The target was the outer-membrane lipoprotein LolB from Pseudomonadota.

Target sequence: MKRRRFASALALVATFFIAGCAHRTGANGAFPAEAQWTGRLALKVQTEPPQAFSADFELGGSPQSGLLVFFTPLGTTAARLQWAPGVATLLADGETRQFDSLAALAQQATGAELPVRALFDWLNGQATEVPGWTVDLSRLEQGRLQAARAAGVLPAVDLRIVLQR

Starting minibinder: MSSGALSPHLRFFYRIQLKIAFDGDYPTGKELLRAVEEGDVERVRRLLERLKEIARNAPPDLREEQERLIEEVEAELRRAA

The predicted pose of the binder on its target:
């Protein structure tokens, strides 16, 4: 991989700052000007054949109202996932799509119905139980999270996160 | 392969993935997905070969991700055929 993530992250931080330059981050339900977590996310879905997704990301807000952005290696925005009560939107390649739920949006963006609400808990060090999922927080202090969904009606999923902060 | 071999959801998913993996060469990936939608089998073949050539010339880390994505897309096109 080209080592452009740091320079690109700085450019994206400036973009976030320009777009979200409001003194009211988080306090009134607005998206934060800065991400709460940054890092790399890797997902493998055990379809036939297997599907995989890997990208640098920034995540902010809460399970009820938040923002998840995936980036290219050059630091441009590849997908922007935004949600609030009763609505979730996905912006990618100049196209906006609306979804009824964050789970449906995550399926569209990553190929899997990620439990994003629980992901906030997991990243905060809370092993919140989600049916069908296991989580390994033993290395979270070192910035590593692993979670998995066992195969069943839906394909098995492996999720790995490496935090930069 | 038939026109519309990828579902609308898979096409959008691969659009995001191709943007991530092939950033500066994303127009090639976008054109590939359009060719798939249009059922243009020969254009699909040419564009896949172009993406493979881009991947062969990429730095090792990026090449591995690009080659994996190309293989995944090819496999999905075969399954949908």
């Amino acid at each position: 991989m080209k080592r452009r993530r740091f320079a690109s992250a700085l450019a994206l931080v400036a973009t976030f700052f320009i777009a979200g330059c409001a003194h009211r981050t988080g306090a009134n339900g607005a998206f934060p000007a800065e991400a709460q977590w940054t890092g790399r996310l890797a997902l493998k879905v055990q379809t036939e054949p297997p599907q995989a997704f890997s990208a640098d990301f920034e995540l902010g807000g809460s399970p009820q109202s938040g923002l998840l952005v995936f980036f290219t290696p050059l630091g441009t925005t590849a997908a922007r996932l935004q949600w609030a009560p009763g609505v979730a939107t996905l912006l990618a390649d100049g196209e906006t799509r609306q979804f009824d739920s964050l789970a449906a949006l995550a399926q569209q963006a990553t190929g899997a119905e990620l439990p994003v609400r629980a992901l906030f808990d997991w990243l905060n060090g809370q092993a919140t139980e989600v049916p069908g999922w296991t989580v390994d927080l033993s290395r979270l202090e070192q910035g590593r999270l692993q979670a998995a969904r066992a195969a069943g009606v839906l394909p098995a999923v492996d999720l790995r996160i490496v935090l930069q902060r | 392969m038939s026109s519309g071999a990828l579902s609308p959801h898979l096409r959008f998913f691969y659009r995001i993935q191709l943007k991530i993996a092939f950033d500066g060469d994303y127009p090639t990936g976008k054109e590939l997905l359009r060719a798939v939608e249009e059922g243009d089998v020969e254009r699909v073949r040419r564009l896949l070969e172009r993406l493979k050539e881009i991947a062969r010339n990429a730095p090792p880390d990026l090449r591995e991700e690009q080659e994996r994505l190309i293989e995944e897309v090819e496999a999905e096109l075969r399954r949908a055929a």

Every structure and every effect on binding described here was computed, and none was measured in an experiment.

Round 1 put phenylalanine in place of the binder's Gly24, and predicted affinity moved sharply downward. This loop glycine had no consistent contact with the target, and the variant could not be placed reliably on LolB. Glycine allows backbone angles that other residues resist, so the loop may have needed that freedom, or lacked room for a ring. The starting sequence remained the working design.

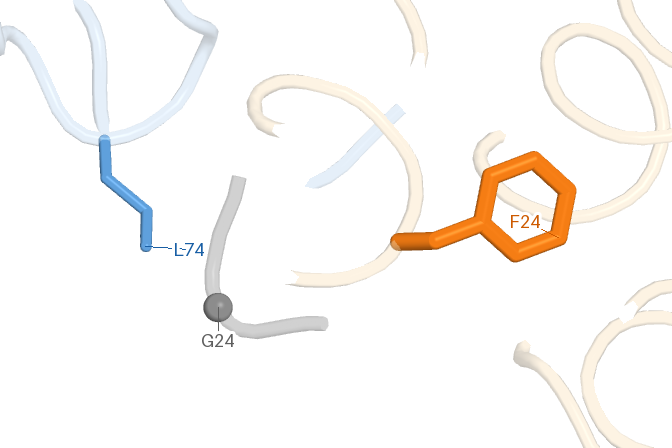
Phenylalanine in place of Gly24, overlaid on the earlier pose near target Leu74, with the old residue gray, the new one orange and the target's residues blue. These views use one predicted model apiece and draw its polar contacts as dashes; the description keeps to bonds found in a majority of the models.

Round 2 combined leucine in place of Phe13, histidine in place of Ile20 and arginine in place of Glu76, and the modelled effect on binding was detrimental. In helix 1, Phe13 had rested against the target's Phe53, Ala109, Thr110 and Gly111, and Ile20 against its Phe53, Ala55 and Ala78. Glu76, in helix 4, had hydrogen-bonded to target Gln51. No dependable complex emerged, and the set was dropped. A polar histidine in a nonpolar patch was one suspect, but the changes were not separated.

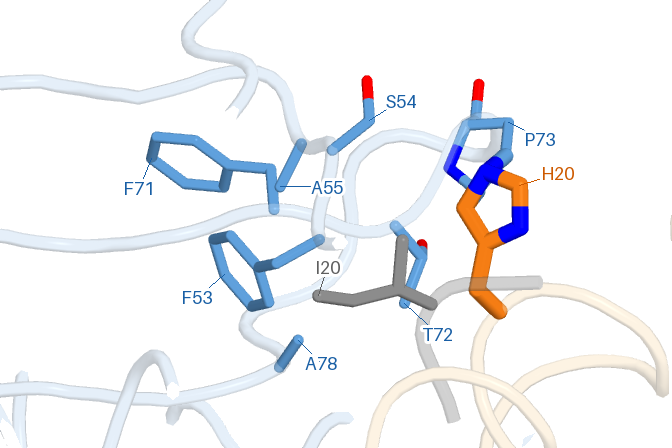
Histidine in place of Ile20, with target residues including Phe53, Ala55 and Ala78.

Following round 3, glutamine in place of Phe13, the binder was predicted to bind much more strongly. The ring's packing gave way to a hydrogen bond with the backbone of target Thr110. Backbone groups near the end of a helix often lack partners, so an amide may have suited this spot better than a bulky aromatic. Gln13 entered the working design.

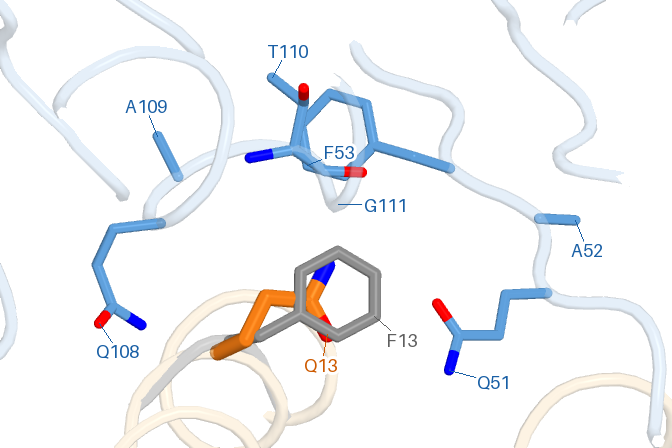
Glutamine in place of Phe13, with the target's Phe53, Ala109, Thr110 and Gly111.

Round 4 brought glutamine in place of Ile16, serine in place of Asp23 and arginine in place of Glu65, and the computed affinity trailed that of the working design by a wide margin. Ile16, in helix 1, had packed against target Ala79 and Ala92. The loop residue Asp23 had hydrogen-bonded to target Thr72 and touched Leu74, while Glu65 in helix 4 only grazed target Arg40 and Ser54. The variant had no trustworthy placement and was discarded. Lost nonpolar packing, a lost hydrogen bond or repulsion between arginines could each have contributed.

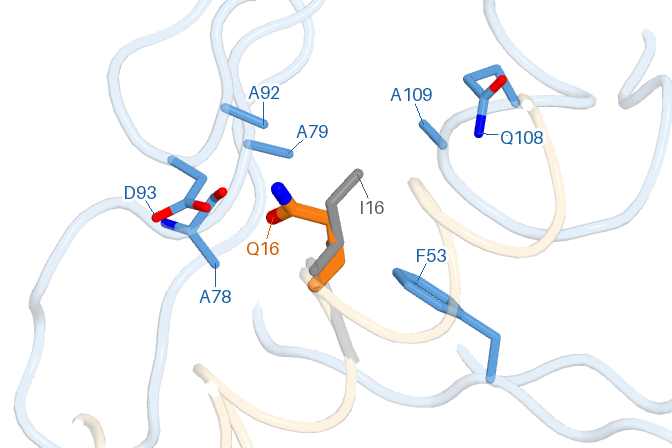
Glutamine in place of Ile16, overlaid on the earlier pose near target Ala79, Ala92 and Ala109.

Under tryptophan in place of Phe12, in round 5, predicted affinity fell steeply. The new ring in helix 1 met the same target residues as the old one: Leu90, Ala92, Glu95, Arg97 and Gln108. Further along the helix, Ile16 gained target Leu90 and Ala109, but Gln17 lost target Phe53 and Ile20 lost target Ala55. The larger ring may have nudged the helix out of its seat. Phe12 stayed.

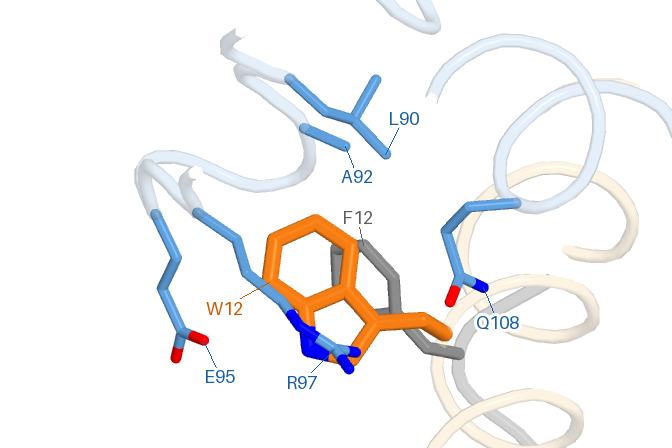
Tryptophan in place of Phe12, among target Leu90, Ala92, Glu95, Arg97 and Gln108.

In round 6, the computed effect of aspartate in place of Phe12 was strongly detrimental. Aspartate formed a salt bridge with target Arg97 and still touched Gln108, but gave up the ring's contacts with Leu90, Ala92 and Glu95. Although binder Ile16 picked up Leu90, the new charge pair apparently did not repay the lost packing in this background, and the change was rejected.

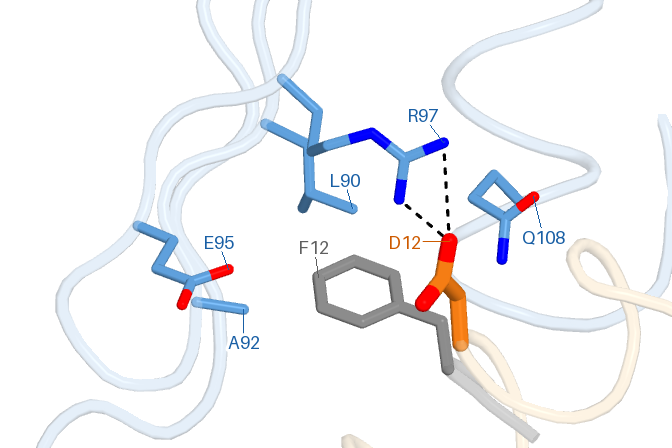
Aspartate in place of Phe12, with target Arg97, Leu90, Ala92, Glu95 and Gln108.

With isoleucine in place of Asp23 in round 7, the binder was expected to bind far more weakly. Aspartate had lain against the target loop at Thr72 and Leu74, hydrogen-bonding to the threonine. An isoleucine side chain cannot make that bond, which suggested that polarity mattered here, though the variant's position was too uncertain to inspect new contacts. Asp23 was kept.

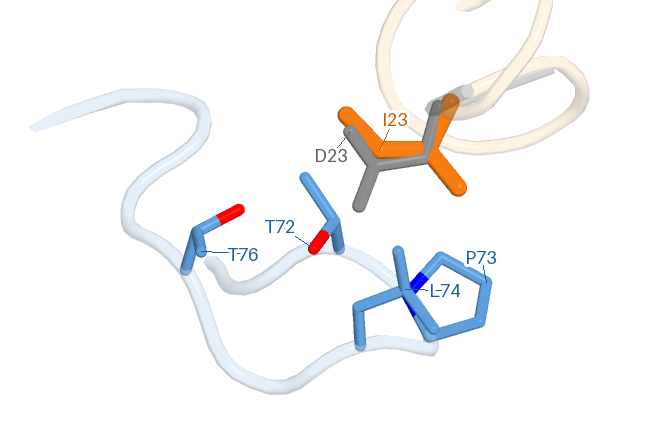
Isoleucine in place of Asp23, beside target Thr72, Pro73, Leu74 and Thr76.

Round 8 tried asparagine in place of Tyr26, and the modelled affinity fell far short of the working design's. From helix 2, tyrosine had both packed against and hydrogen-bonded to target Asp93, whereas the shorter asparagine made no lasting contact. Binder Asp23 gained target Pro73, but Phe12, Arg15 and Ile16 lost their packing against target Leu90, Asp93 and Ala79, respectively. The ring may therefore have helped seat helix 1 as well. The change was not kept.

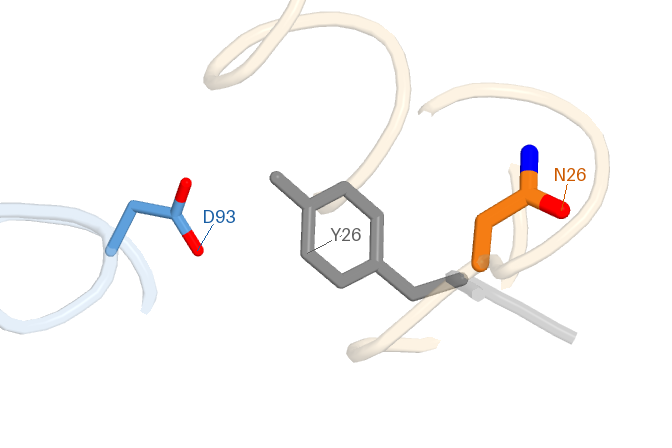
Asparagine in place of Tyr26, with target Asp93.

Under histidine in place of Glu76, in round 9, predicted affinity moved upward. This helix 4 position kept its contact with target Pro49 and lost its hydrogen bond to Gln51. Elsewhere, binder Ile16 gained packing against target Ala109, and binder Lys30 against target Asp93. A largely neutral side chain may have been easier to hold against proline than a carboxylate, or the gain may have come from those distant adjustments. His76 was carried forward.

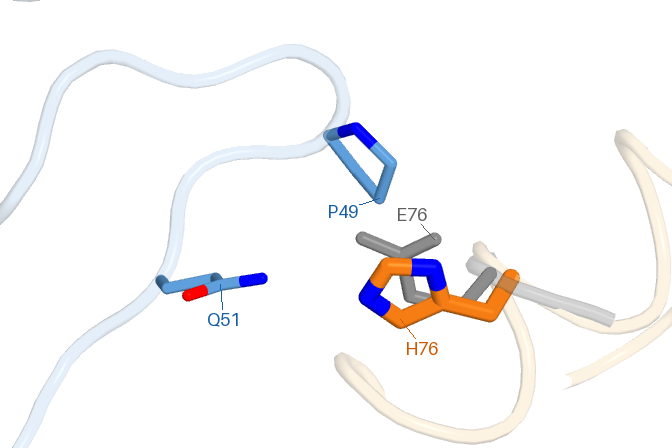
Histidine in place of Glu76, with target Pro49 and Gln51.

Round 10 combined tyrosine in place of Ser3, phenylalanine in place of Tyr26 and glutamine in place of His76, and the predicted effect on binding was favorable. Position 3, in a loop, had no stable target contact before or after. Phe26 still lay against target Asp93 without tyrosine's hydrogen bond, and Gln76 still lay against target Pro49. Binder Gln17 gained a hydrogen bond to the backbone of target Ala52, while binder Arg15 lost its packing against Asp93. No single change could be credited, but together with round 8 this suggested that the ring at 26 mattered more than its hydroxyl. All three joined the working design.

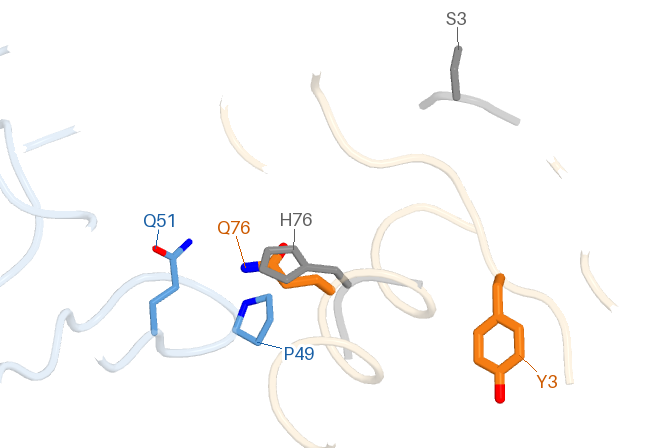
Glutamine in place of His76 and tyrosine in place of Ser3, with target Pro49 and Gln51.

Round 11 returned to aspartate in place of Phe12, after which the binder was predicted to bind about as strongly as before. A salt bridge to target Arg97 replaced packing against Leu90, Arg97 and Gln108. Binder Ile16 again picked up Leu90, and binder Arg15 regained packing against target Asp93 while losing its salt bridge to Glu95. The contacts did not clearly explain the contrast with round 6, though Phe12 now touched less of the target and perhaps had less to lose. The working design kept phenylalanine.

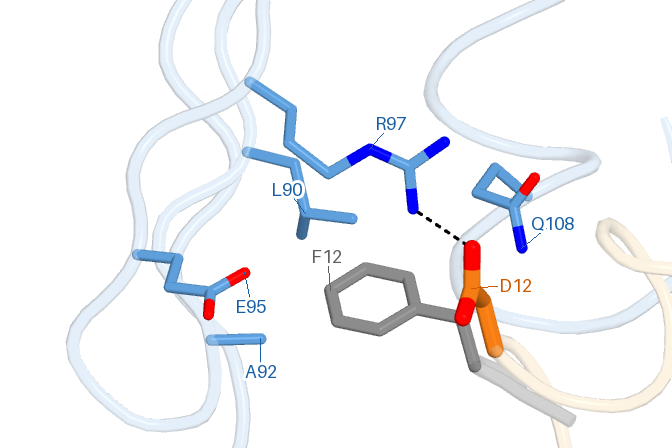
Aspartate in place of Phe12, surrounded by target Leu90, Ala92, Glu95, Arg97 and Gln108.

In round 12, the computed affinity with methionine in place of Lys19 trailed that of the working design. The helix 1 lysine had lain along target Thr72 and Ala78. Methionine kept Ala78 but exchanged Thr72 for Asp93, and binder Asp23 lost a hydrogen bond to target Thr76. Lysine, with its nonpolar stem and charged tip, probably fitted this partly polar edge better, and it was retained.

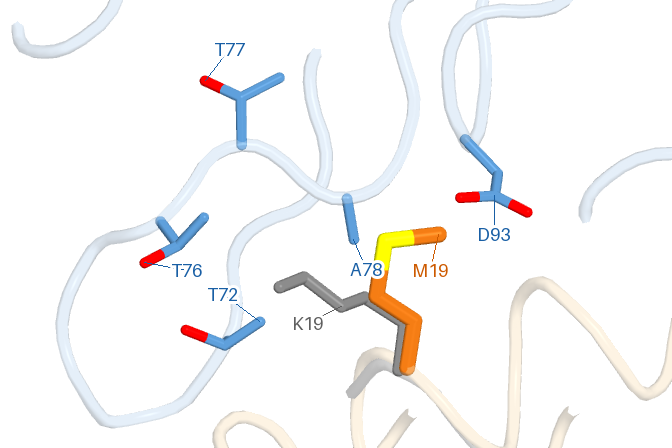
Methionine in place of Lys19, with target Thr72, Thr76, Thr77, Ala78 and Asp93.

Under alanine in place of Arg79, in round 13, predicted affinity hardly moved. Near the end of helix 4, arginine had touched target Glu48 and Pro49, and alanine reached only the proline. The long charged side chain seemed to add little against this target loop. The working design was unchanged.

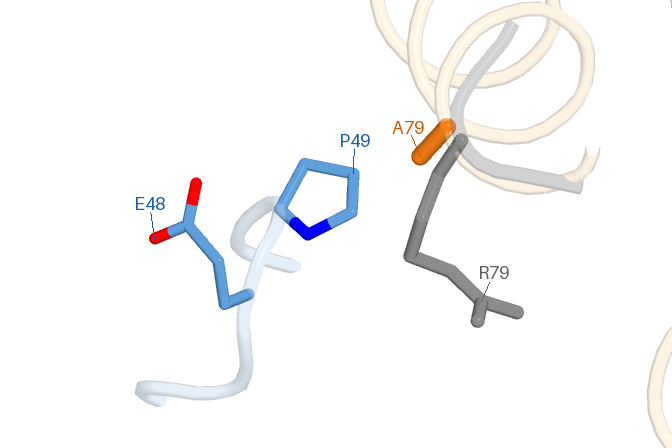
Alanine in place of Arg79, with target Glu48 and Pro49.

Round 14 put serine in place of His9, histidine in place of Ile20 and methionine in place of Arg68, with a severely detrimental effect on modelled binding. His9 in helix 1 had hydrogen-bonded to target Gln108, and Arg68 in helix 4 to the backbone of target Ala52. Ile20 had covered the target's Phe53, Ala55 and Ala78. No convincing bound arrangement was found, and the set was dropped. This echoed round 2, which also contained His20, but the loss of hydrogen-bonding side chains could equally have been responsible.

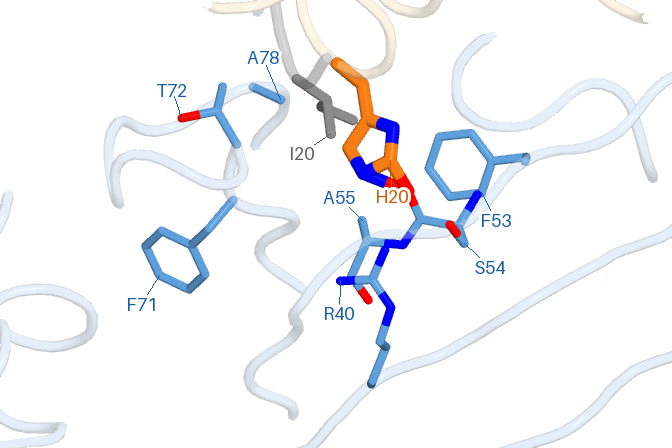
Histidine in place of Ile20, with target residues including Phe53, Ala55, Phe71 and Ala78.

Following lysine in place of Arg15, in round 15, the binder was expected to hold LolB about as tightly as before. Lysine preserved the salt bridges from helix 1 to target Asp93 and Glu95, added packing against Asp93, and avoided arginine's close approach to the like-charged target Arg97. Either positive side chain appeared to serve, and Arg15 stayed.

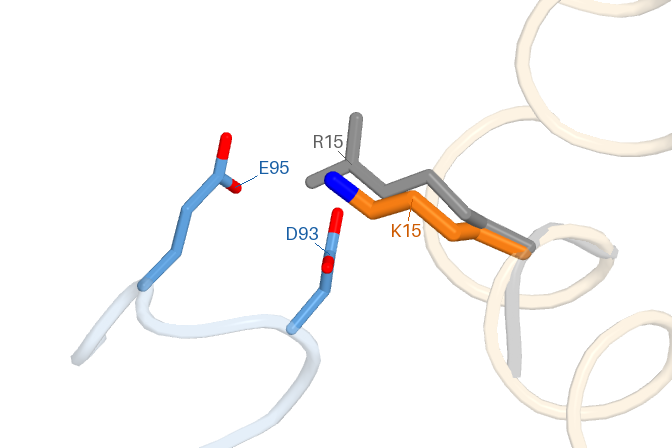
Lysine in place of Arg15, with target Asp93 and Glu95.

Round 16 introduced glutamate in place of His9, alanine in place of Leu47 and serine in place of Gln76, and the computed affinity roughly equalled that of the working design. Position 9 lost its side-chain hydrogen bond to target Gln108 but kept the one made by its backbone. Position 47, in helix 3, had no persistent target contact in either form, and Ser76 only brushed target Pro49. The changes were either individually mild or offset one another, and none was adopted.

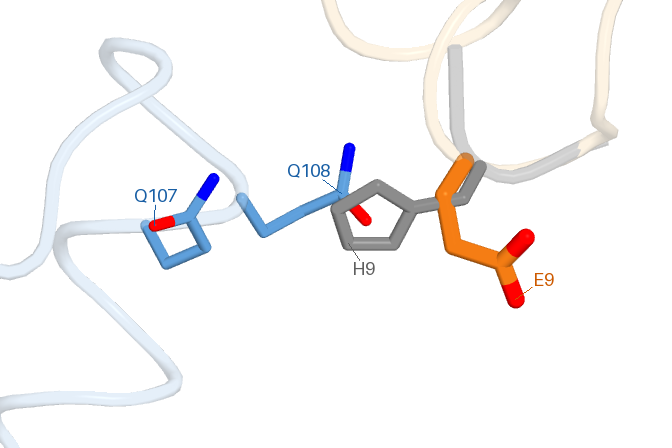
Glutamate in place of His9, with target Gln107 and Gln108.

The best design overall came from round 10. It differed from the start by Tyr3, Gln13, Phe26 and Gln76, and was predicted to bind far more strongly, with a confidently modelled interface.

Final sequence: MSYGALSPHLRFQYRIQLKIAFDGDFPTGKELLRAVEEGDVERVRRLLERLKEIARNAPPDLREEQERLIEEVEAQLRRAA

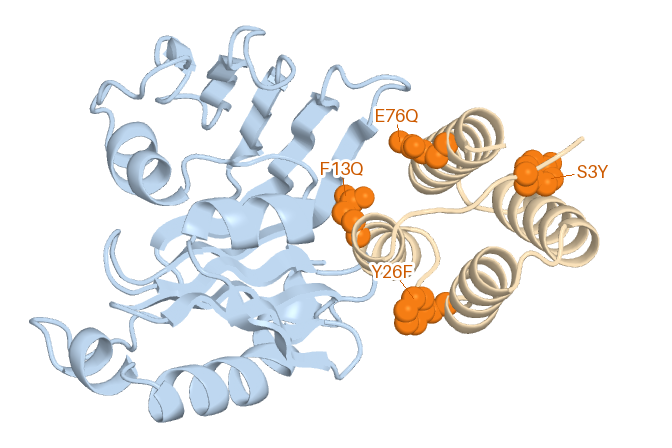
The whole final complex, with LolB pale blue, the binder pale orange and the side chains that differ from the start as orange spheres.

The predictions favored an interface carried by binder helix 1 and the residues just after it. Nonpolar packing came from Phe12 against target Leu90, Ile16 against target Ala79 and Ala92, and Ile20 against target Phe53, Ala55 and Ala78. Around these, the favored binder residues were glutamine at 13 for the backbone of target Thr110, arginine or lysine at 15 for target Asp93 and Glu95, lysine at 19 and aspartate at 23 for the target's Thr72 loop, and an aromatic ring at 26 against target Asp93. In helix 4, the better designs had histidine or glutamine rather than glutamate at 76, while position 79 tolerated alanine.

The predictions argued against phenylalanine at binder positions 13 and 24, tryptophan at 12, methionine at 19, isoleucine at 23 and asparagine at 26. Polar replacements for Ile16 and Ile20 also looked risky, though they were only tried alongside other changes. Aspartate at 12 was very costly in one background and neutral in another, so its predicted effect depended on the rest of the binder.